Researcher: The target is DD626_04665, a UPF0122 family protein from Bacillota, or possibly one domain of it. The binder is a nanobody.

Target: MDRFEISTLRSYYGALLTQRQNDLLVMHYDEDLSFGEIANIVGISRQAVLDGINKGEKHLCEYEQKLRLVEKDKKMHAVIDSLEKVDNQTAKNCAQQLRLLMEE

Starting nanobody: QVQLQESGGGLVQAGGSLRLSCAASGNNLGGMLIGWYRQAPGKEREFVAGIRRSIVLLADSVKGRFTISRDNAKNTVYLQMNSLKPEDTAVYYCAAIGLSLQEPYWGQGTQVTVSS

Folding the sequences together gives this model.
Amino acid sequence: MDRFEISTLRSYYGALLTQRQNDLLVMHYDEDLSFGEIANIVGISRQAVLDGINKGEKHLCEYEQKLRLVEKDKKMHAVIDSLEKVDNQTAKNCAQQLRLLMEE
Amino acid sequence: QVQLQESGGGLVQAGGSLRLSCAASGNNLGGMLIGWYRQAPGKEREFVAGIRRSIVLLADSVKGRFTISRDNAKNTVYLQMNSLKPEDTAVYYCAAIGLSLQEPYWGQGTQVTVSS
């Protein structure tokens, strides 16, 4: 998984991870720290860092597989985009209102 | 606005069972992930179990021992805790998390103490 995919999944499911798992993912993917650097900062073995990152990623994937919140959000935006392209002011207004409702 | 009230905590011997209840009130409850977190003294709050519609999530540490269910008519979520261990001792918090996963709504917490 790349940094963008992890960041997206964490924005939806981060509250379901342990604090340790969140911290390790942020250090590795957002701060670009190596496993060795993280191990020194946190005071655990390099293997424990790897295990925590792997568990965090596995959980994020499992939560998306079960809940599909990222997929649903993407599909909703695609439909809204299509509605916005209709040459009709009522349709454009509806698309904008749907965008606002999704941000709630 | 969502309000959450936990009940069912208490003292139980190891191997015993407890059932926690979370009564929820407010708007848009049907689409939320409603669940349980716990916090032991000196530890961080951790996710235990959650339910959204028919989808159940369980933390690895409680799989096979805890189950979660929802009574939509009462807007109540239940955590059935079986085969309790001393390490399950914690304050258990009900939480409601919306689809956009903005700030969760929290209950006040209920103490669960498992004696050996």

Where does it sit?

Modeller: On a mostly helical surface. Binder L33, Y37 and F47 gather around target A15 and L16, CDR2 lies against target Y63, K66 and L67, and CDR3 reaches target Y12 and Y13. Numbering is sequential along each chain, not by an antibody scheme. All structures and outcomes here are predictions, not measurements.

Researcher: Each mutant is built on the incumbent, the best design so far, and compared with it. Take L57F in CDR2, where leucine rests against target Y63 and K66.

Modeller: Computed binding goes down sharply, so the starting design stays. The mutant has no reliable placement on the target. A rigid ring may not fit where leucine does.

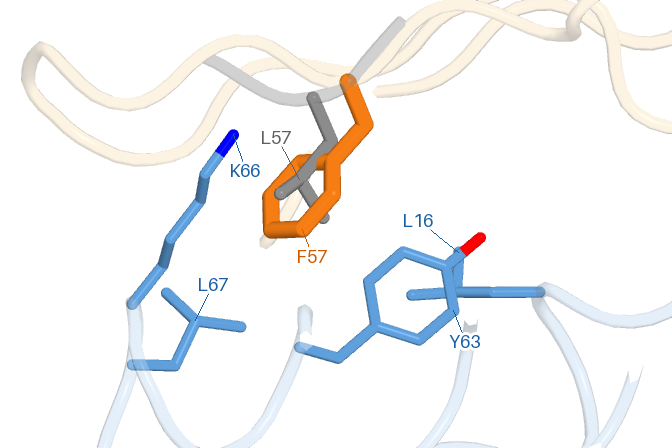
Binder swap L57F near target L16, Y63, K66 and L67, with the old side chain gray, the new one orange and target residues blue. Throughout, dashed lines are the polar contacts of just the one model drawn; the text counts only contacts that most of the models share.

Researcher: What about G98R in CDR3? The glycine has no lasting contact with the target.

Modeller: The predicted effect is positive, and this becomes the incumbent. R98 lies against target E104 and hydrogen-bonds to its backbone. Binder L99 gains target Y13 and L16, and binder S100 takes over target Y12 from binder L101. Replacing a flexible glycine may help settle the loop.

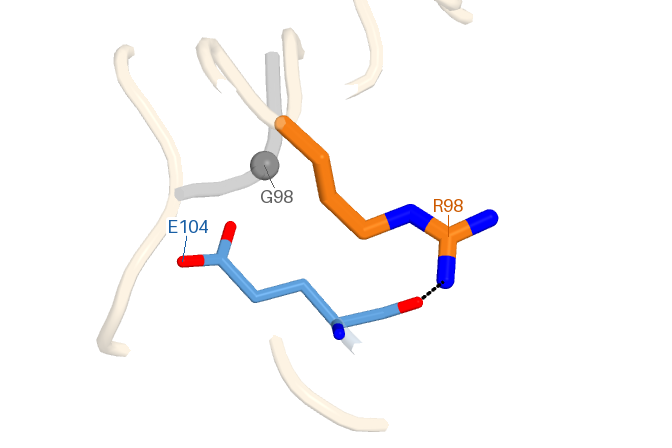
Binder swap G98R with target E104.

Researcher: And I55S/L99E? I55 in CDR2 touches target K66 and L67, while L99 in CDR3 nestles among target Y13, L16 and L69.

Modeller: The pair is strongly disfavored by the calculation and is dropped. S55 trades its packing for a hydrogen bond to the target K66 backbone, and E99 keeps only target L69. Binder R98 also loses its hydrogen bond. Polar groups probably suit these greasy surfaces poorly, though the blame cannot be divided between the swaps.

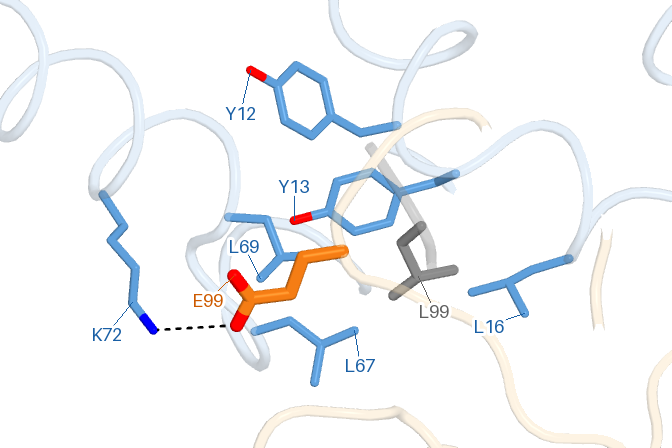
Binder swap L99E among target Y12, Y13, L16, L67, L69 and K72.

Researcher: How does S100R fare? This CDR3 serine leans on target Y12.

Modeller: It outperforms the incumbent in silico and replaces it. Arginine keeps Y12 and reaches target D73 to form a salt bridge. That added charge pairing likely outweighs the hydrogen bond lost between binder D60 and target H59.

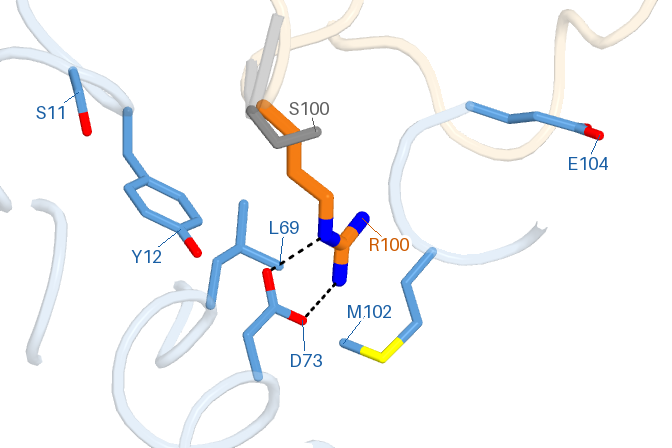
Binder swap S100R near target S11, Y12, L69 and D73.

Researcher: Consider Q102G in CDR3. The glutamine touches target S11, Y12 and A15, and hydrogen-bonds to the backbone of Y12 and A15.

Modeller: Computed binding goes down, and Q102 stays. Glycine makes no persistent contact, and binder R100 packs less against target D73. The loop seems to need a side chain here to grip the exposed backbone.

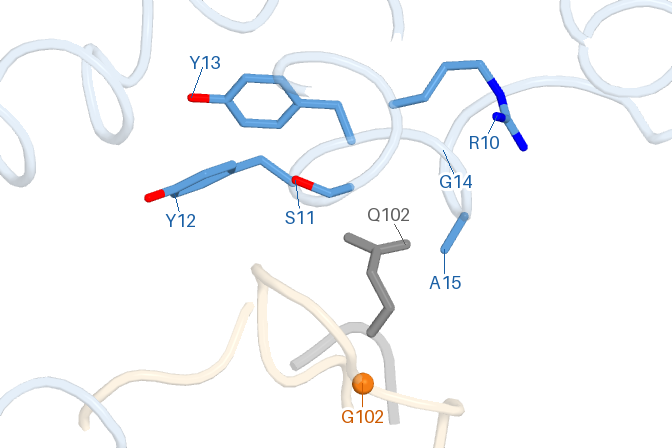
Binder swap Q102G beside the target stretch from R10 to A15.

Researcher: What happens with L33I in CDR1, where leucine meets target L16?

Modeller: This mutant underperforms in silico and is set aside. Isoleucine still meets L16, but CDR3 shifts: R100 gains a backbone hydrogen bond with target S11 and loses packing on target D73, while Q102 loses its hydrogen bond to target Y12. Branching nearer the backbone may disturb the neighboring loop.

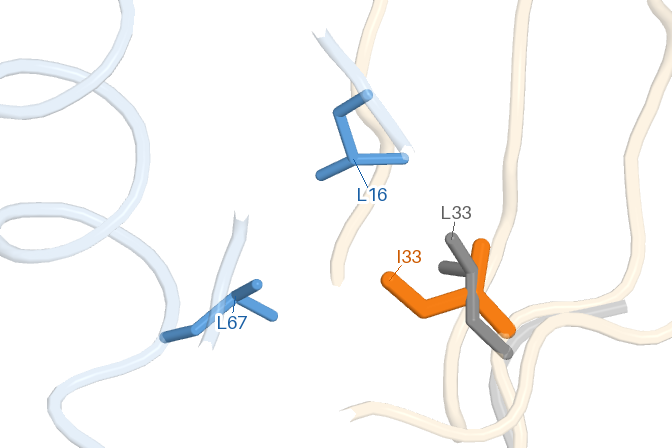
Binder swap L33I with target L16 and L67.

Researcher: Take I97V/Q102N, both in CDR3. I97 only grazes target A15 and L16, and Q102 holds target S11, Y12 and A15.

Modeller: The calculation favors the pair, making it the incumbent. V97 just brushes A15. N102 hydrogen-bonds to the backbone of target R10 and A15 and lies against G14 and A15. In the binder framework, Y37 gains packing on target A15, and E44 a hydrogen bond to target T18. Shorter side chains may allow closer seating, but neither swap can be credited alone.

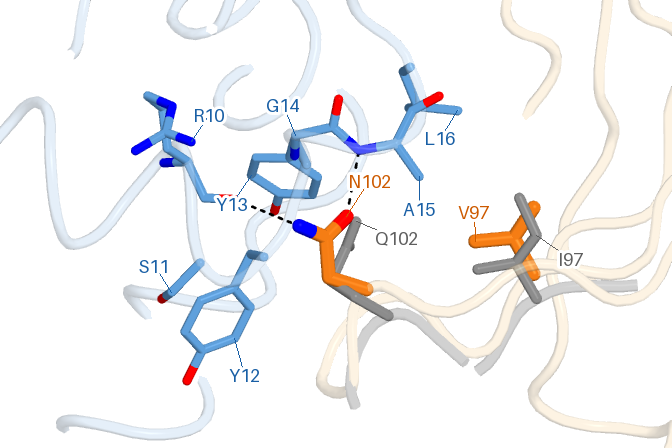
Binder swaps I97V and Q102N along target R10 to L16.

Researcher: And R100M? The arginine lies on target Y12 and pairs with target D73.

Modeller: The predicted effect is negative, so arginine remains. Methionine keeps Y12, adding a backbone-to-backbone hydrogen bond with it, but loses D73. Since serine also falls short of arginine, the positive charge probably matters, and a long side chain alone is not enough.

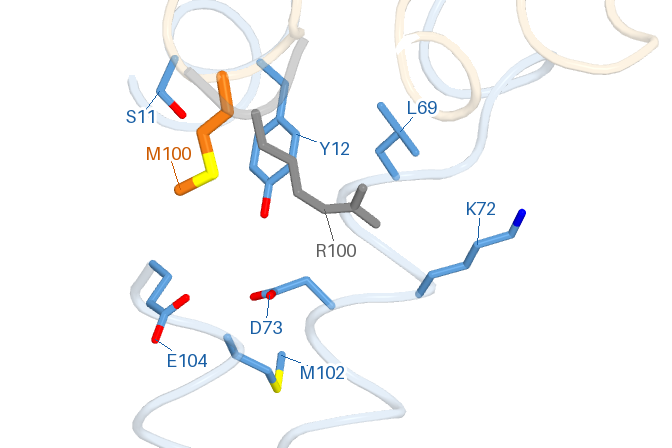
Binder swap R100M near target S11, Y12, K72 and D73.

Researcher: What of L57Y/L99F? L57 contacts target Y63 and K66, and L99 contacts target Y13, L16 and L69.

Modeller: It underperforms by a wide margin in silico and is discarded. No dependable binding arrangement emerges. Tyrosine may crowd position 57, as phenylalanine seems to, which leaves the effect of L99F itself unknown.

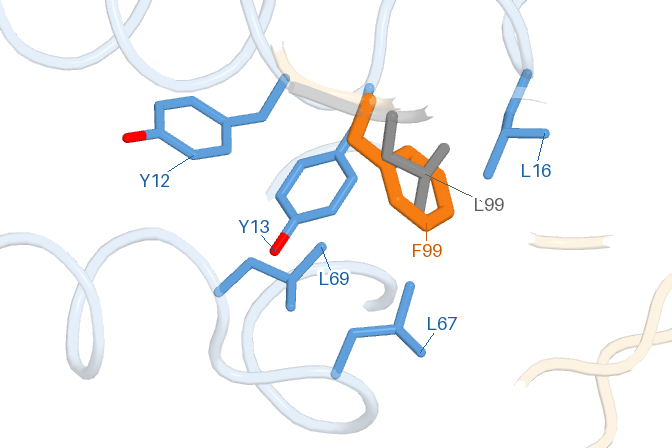
Binder swap L99F among target Y12, Y13, L16, L67 and L69.

Researcher: How about P104T? This CDR3 proline has no regular partner on the target.

Modeller: Computed binding is about level, and the incumbent stands. Threonine skims target A15, while binder N102 loses its hydrogen bond to target R10 and its contact with G14. Those particular contacts may be dispensable.

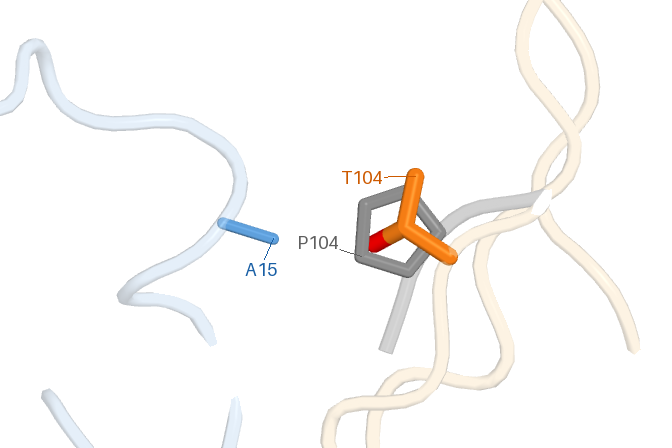
Binder swap P104T with target A15.

Researcher: Consider L57W/N102Q. L57 sits against target Y63 and K66, while N102 touches target G14 and A15 and bonds to the R10 and A15 backbone.

Modeller: The predicted effect is strongly negative, and neither swap is kept. The complex cannot be modelled with confidence. Earlier incumbents accommodate Q102, whereas every mutant with a ring at 57 loses its placement, so tryptophan is the likelier cause.

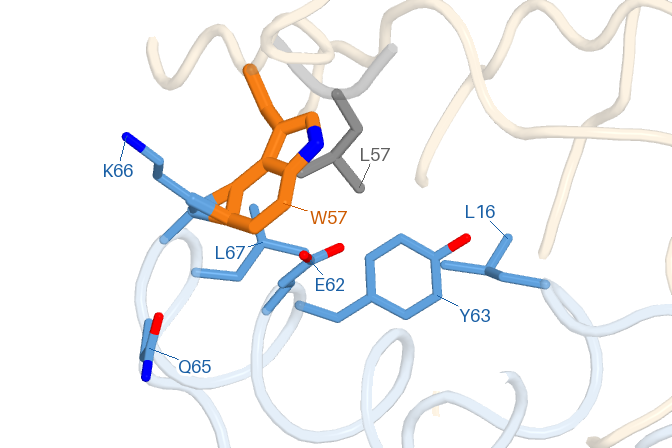
Binder swap L57W near target L16, E62, Y63, K66 and L67.

Researcher: What does the reversion R98G do? In the incumbent, that arginine makes only glancing contact with target E104.

Modeller: It is disfavored by the calculation, so R98 stays. Glycine holds nothing steadily, binder L99 loses target Y13, and binder R100 loses packing on target D73. This supports the idea that R98 helps mainly by shaping CDR3.

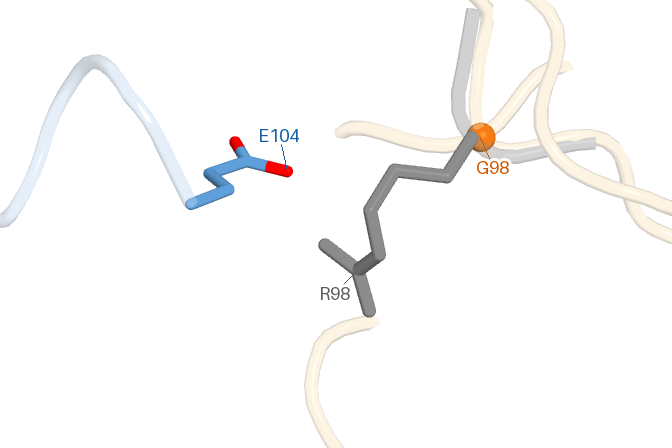
Binder swap R98G with target E104.

Researcher: And V56W in CDR2, where valine just brushes target K66?

Modeller: Computed binding goes down, and valine is retained. Tryptophan gains nothing on K66, and binder R100 again loses packing on target D73. The local contacts do not explain the decline.

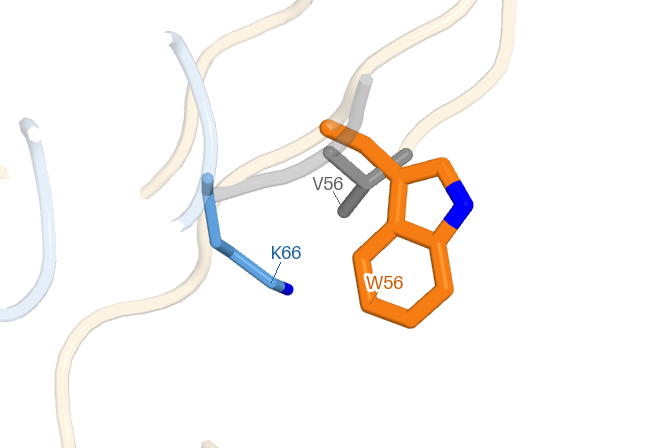
Binder swap V56W with target K66.

Researcher: Take L101V in CDR3. The leucine now only grazes target E103.

Modeller: The predicted effect is roughly neutral, so the swap is not adopted. Valine lightly touches target S11, and binder N102 adds a hydrogen bond to that residue's backbone. Position 101 appears peripheral in this arrangement.

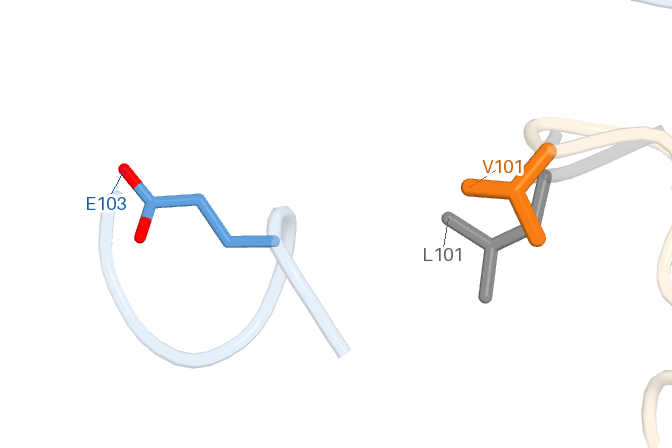
Binder swap L101V with target E103.

Researcher: How does R52K fare? This CDR2 arginine stretches across target L67 and L69.

Modeller: Lysine underperforms in silico and is not carried forward. It keeps only L67. Binder E44 moves from target T18 toward Q19, and binder R100 loses packing on target D73. With the charge unchanged, arginine's reach and broad, flat tip probably make the difference.

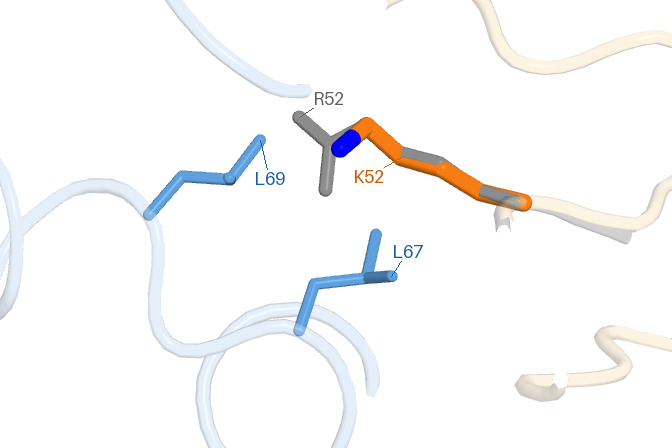
Binder swap R52K with target L67 and L69.

Researcher: What about I55V, where isoleucine rests on target K66 and L67?

Modeller: The calculation finds little difference, and the incumbent holds. Valine keeps the same partners, suggesting that a slightly smaller hydrophobic side chain suffices.

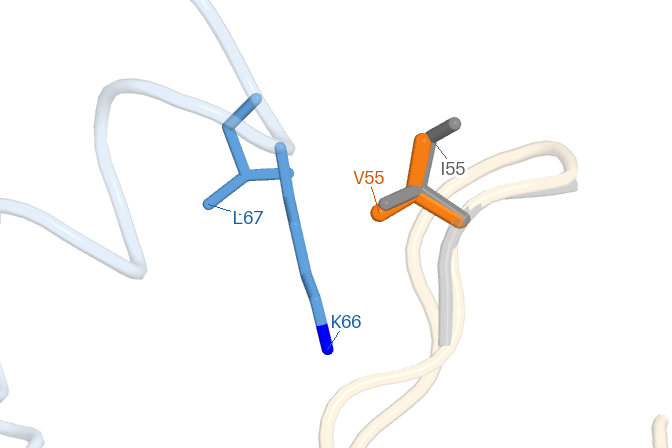
Binder swap I55V with target K66 and L67.

Researcher: Which design is best overall?

Modeller: The one carrying I97V/G98R/S100R/Q102N, all in CDR3. It far outperforms the starting nanobody in silico, and its interface is predicted with confidence.

Final nanobody: QVQLQESGGGLVQAGGSLRLSCAASGNNLGGMLIGWYRQAPGKEREFVAGIRRSIVLLADSVKGRFTISRDNAKNTVYLQMNSLKPEDTAVYYCAAVRLRLNEPYWGQGTQVTVSS

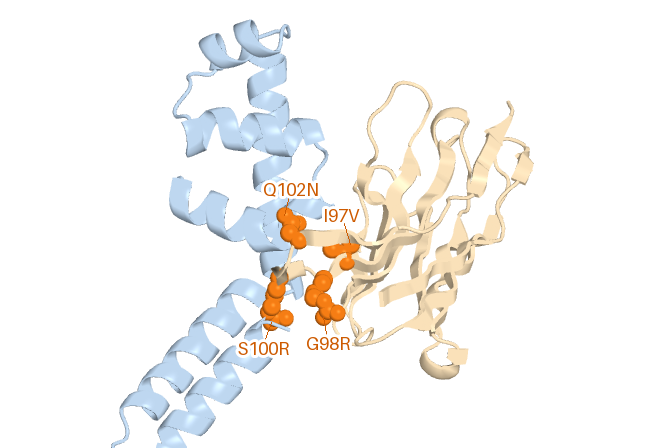
The final complex, with the target pale blue, the binder pale orange and side chains that differ from the start as orange spheres.

Researcher: So what does this target want from a binder?

Modeller: The predictions favor nonpolar packing flanked by polar anchors. Binder L99 covers target Y13, L16 and L69. In CDR2, they favor leucine at 57 against target Y63 and K66, isoleucine or valine at 55 against K66 and L67, and arginine at 52 across L67 and L69. Framework Y37, F47 and E44 hold target A15, L16 and T18 respectively, and D60 pairs with target K58, though none of these is varied.

In CDR3, they favor arginine at 100 for target D73, arginine over glycine at 98, and an amide at 102 for the target backbone around A15, best seen as asparagine together with V97. Binder L101V and P104T are tolerated. The calculations argue against aromatic rings at binder position 57, tryptophan at 56, isoleucine at 33, lysine at 52, glycine at 98 or 102, losing the charge at 100, and making 55 and 99 polar together.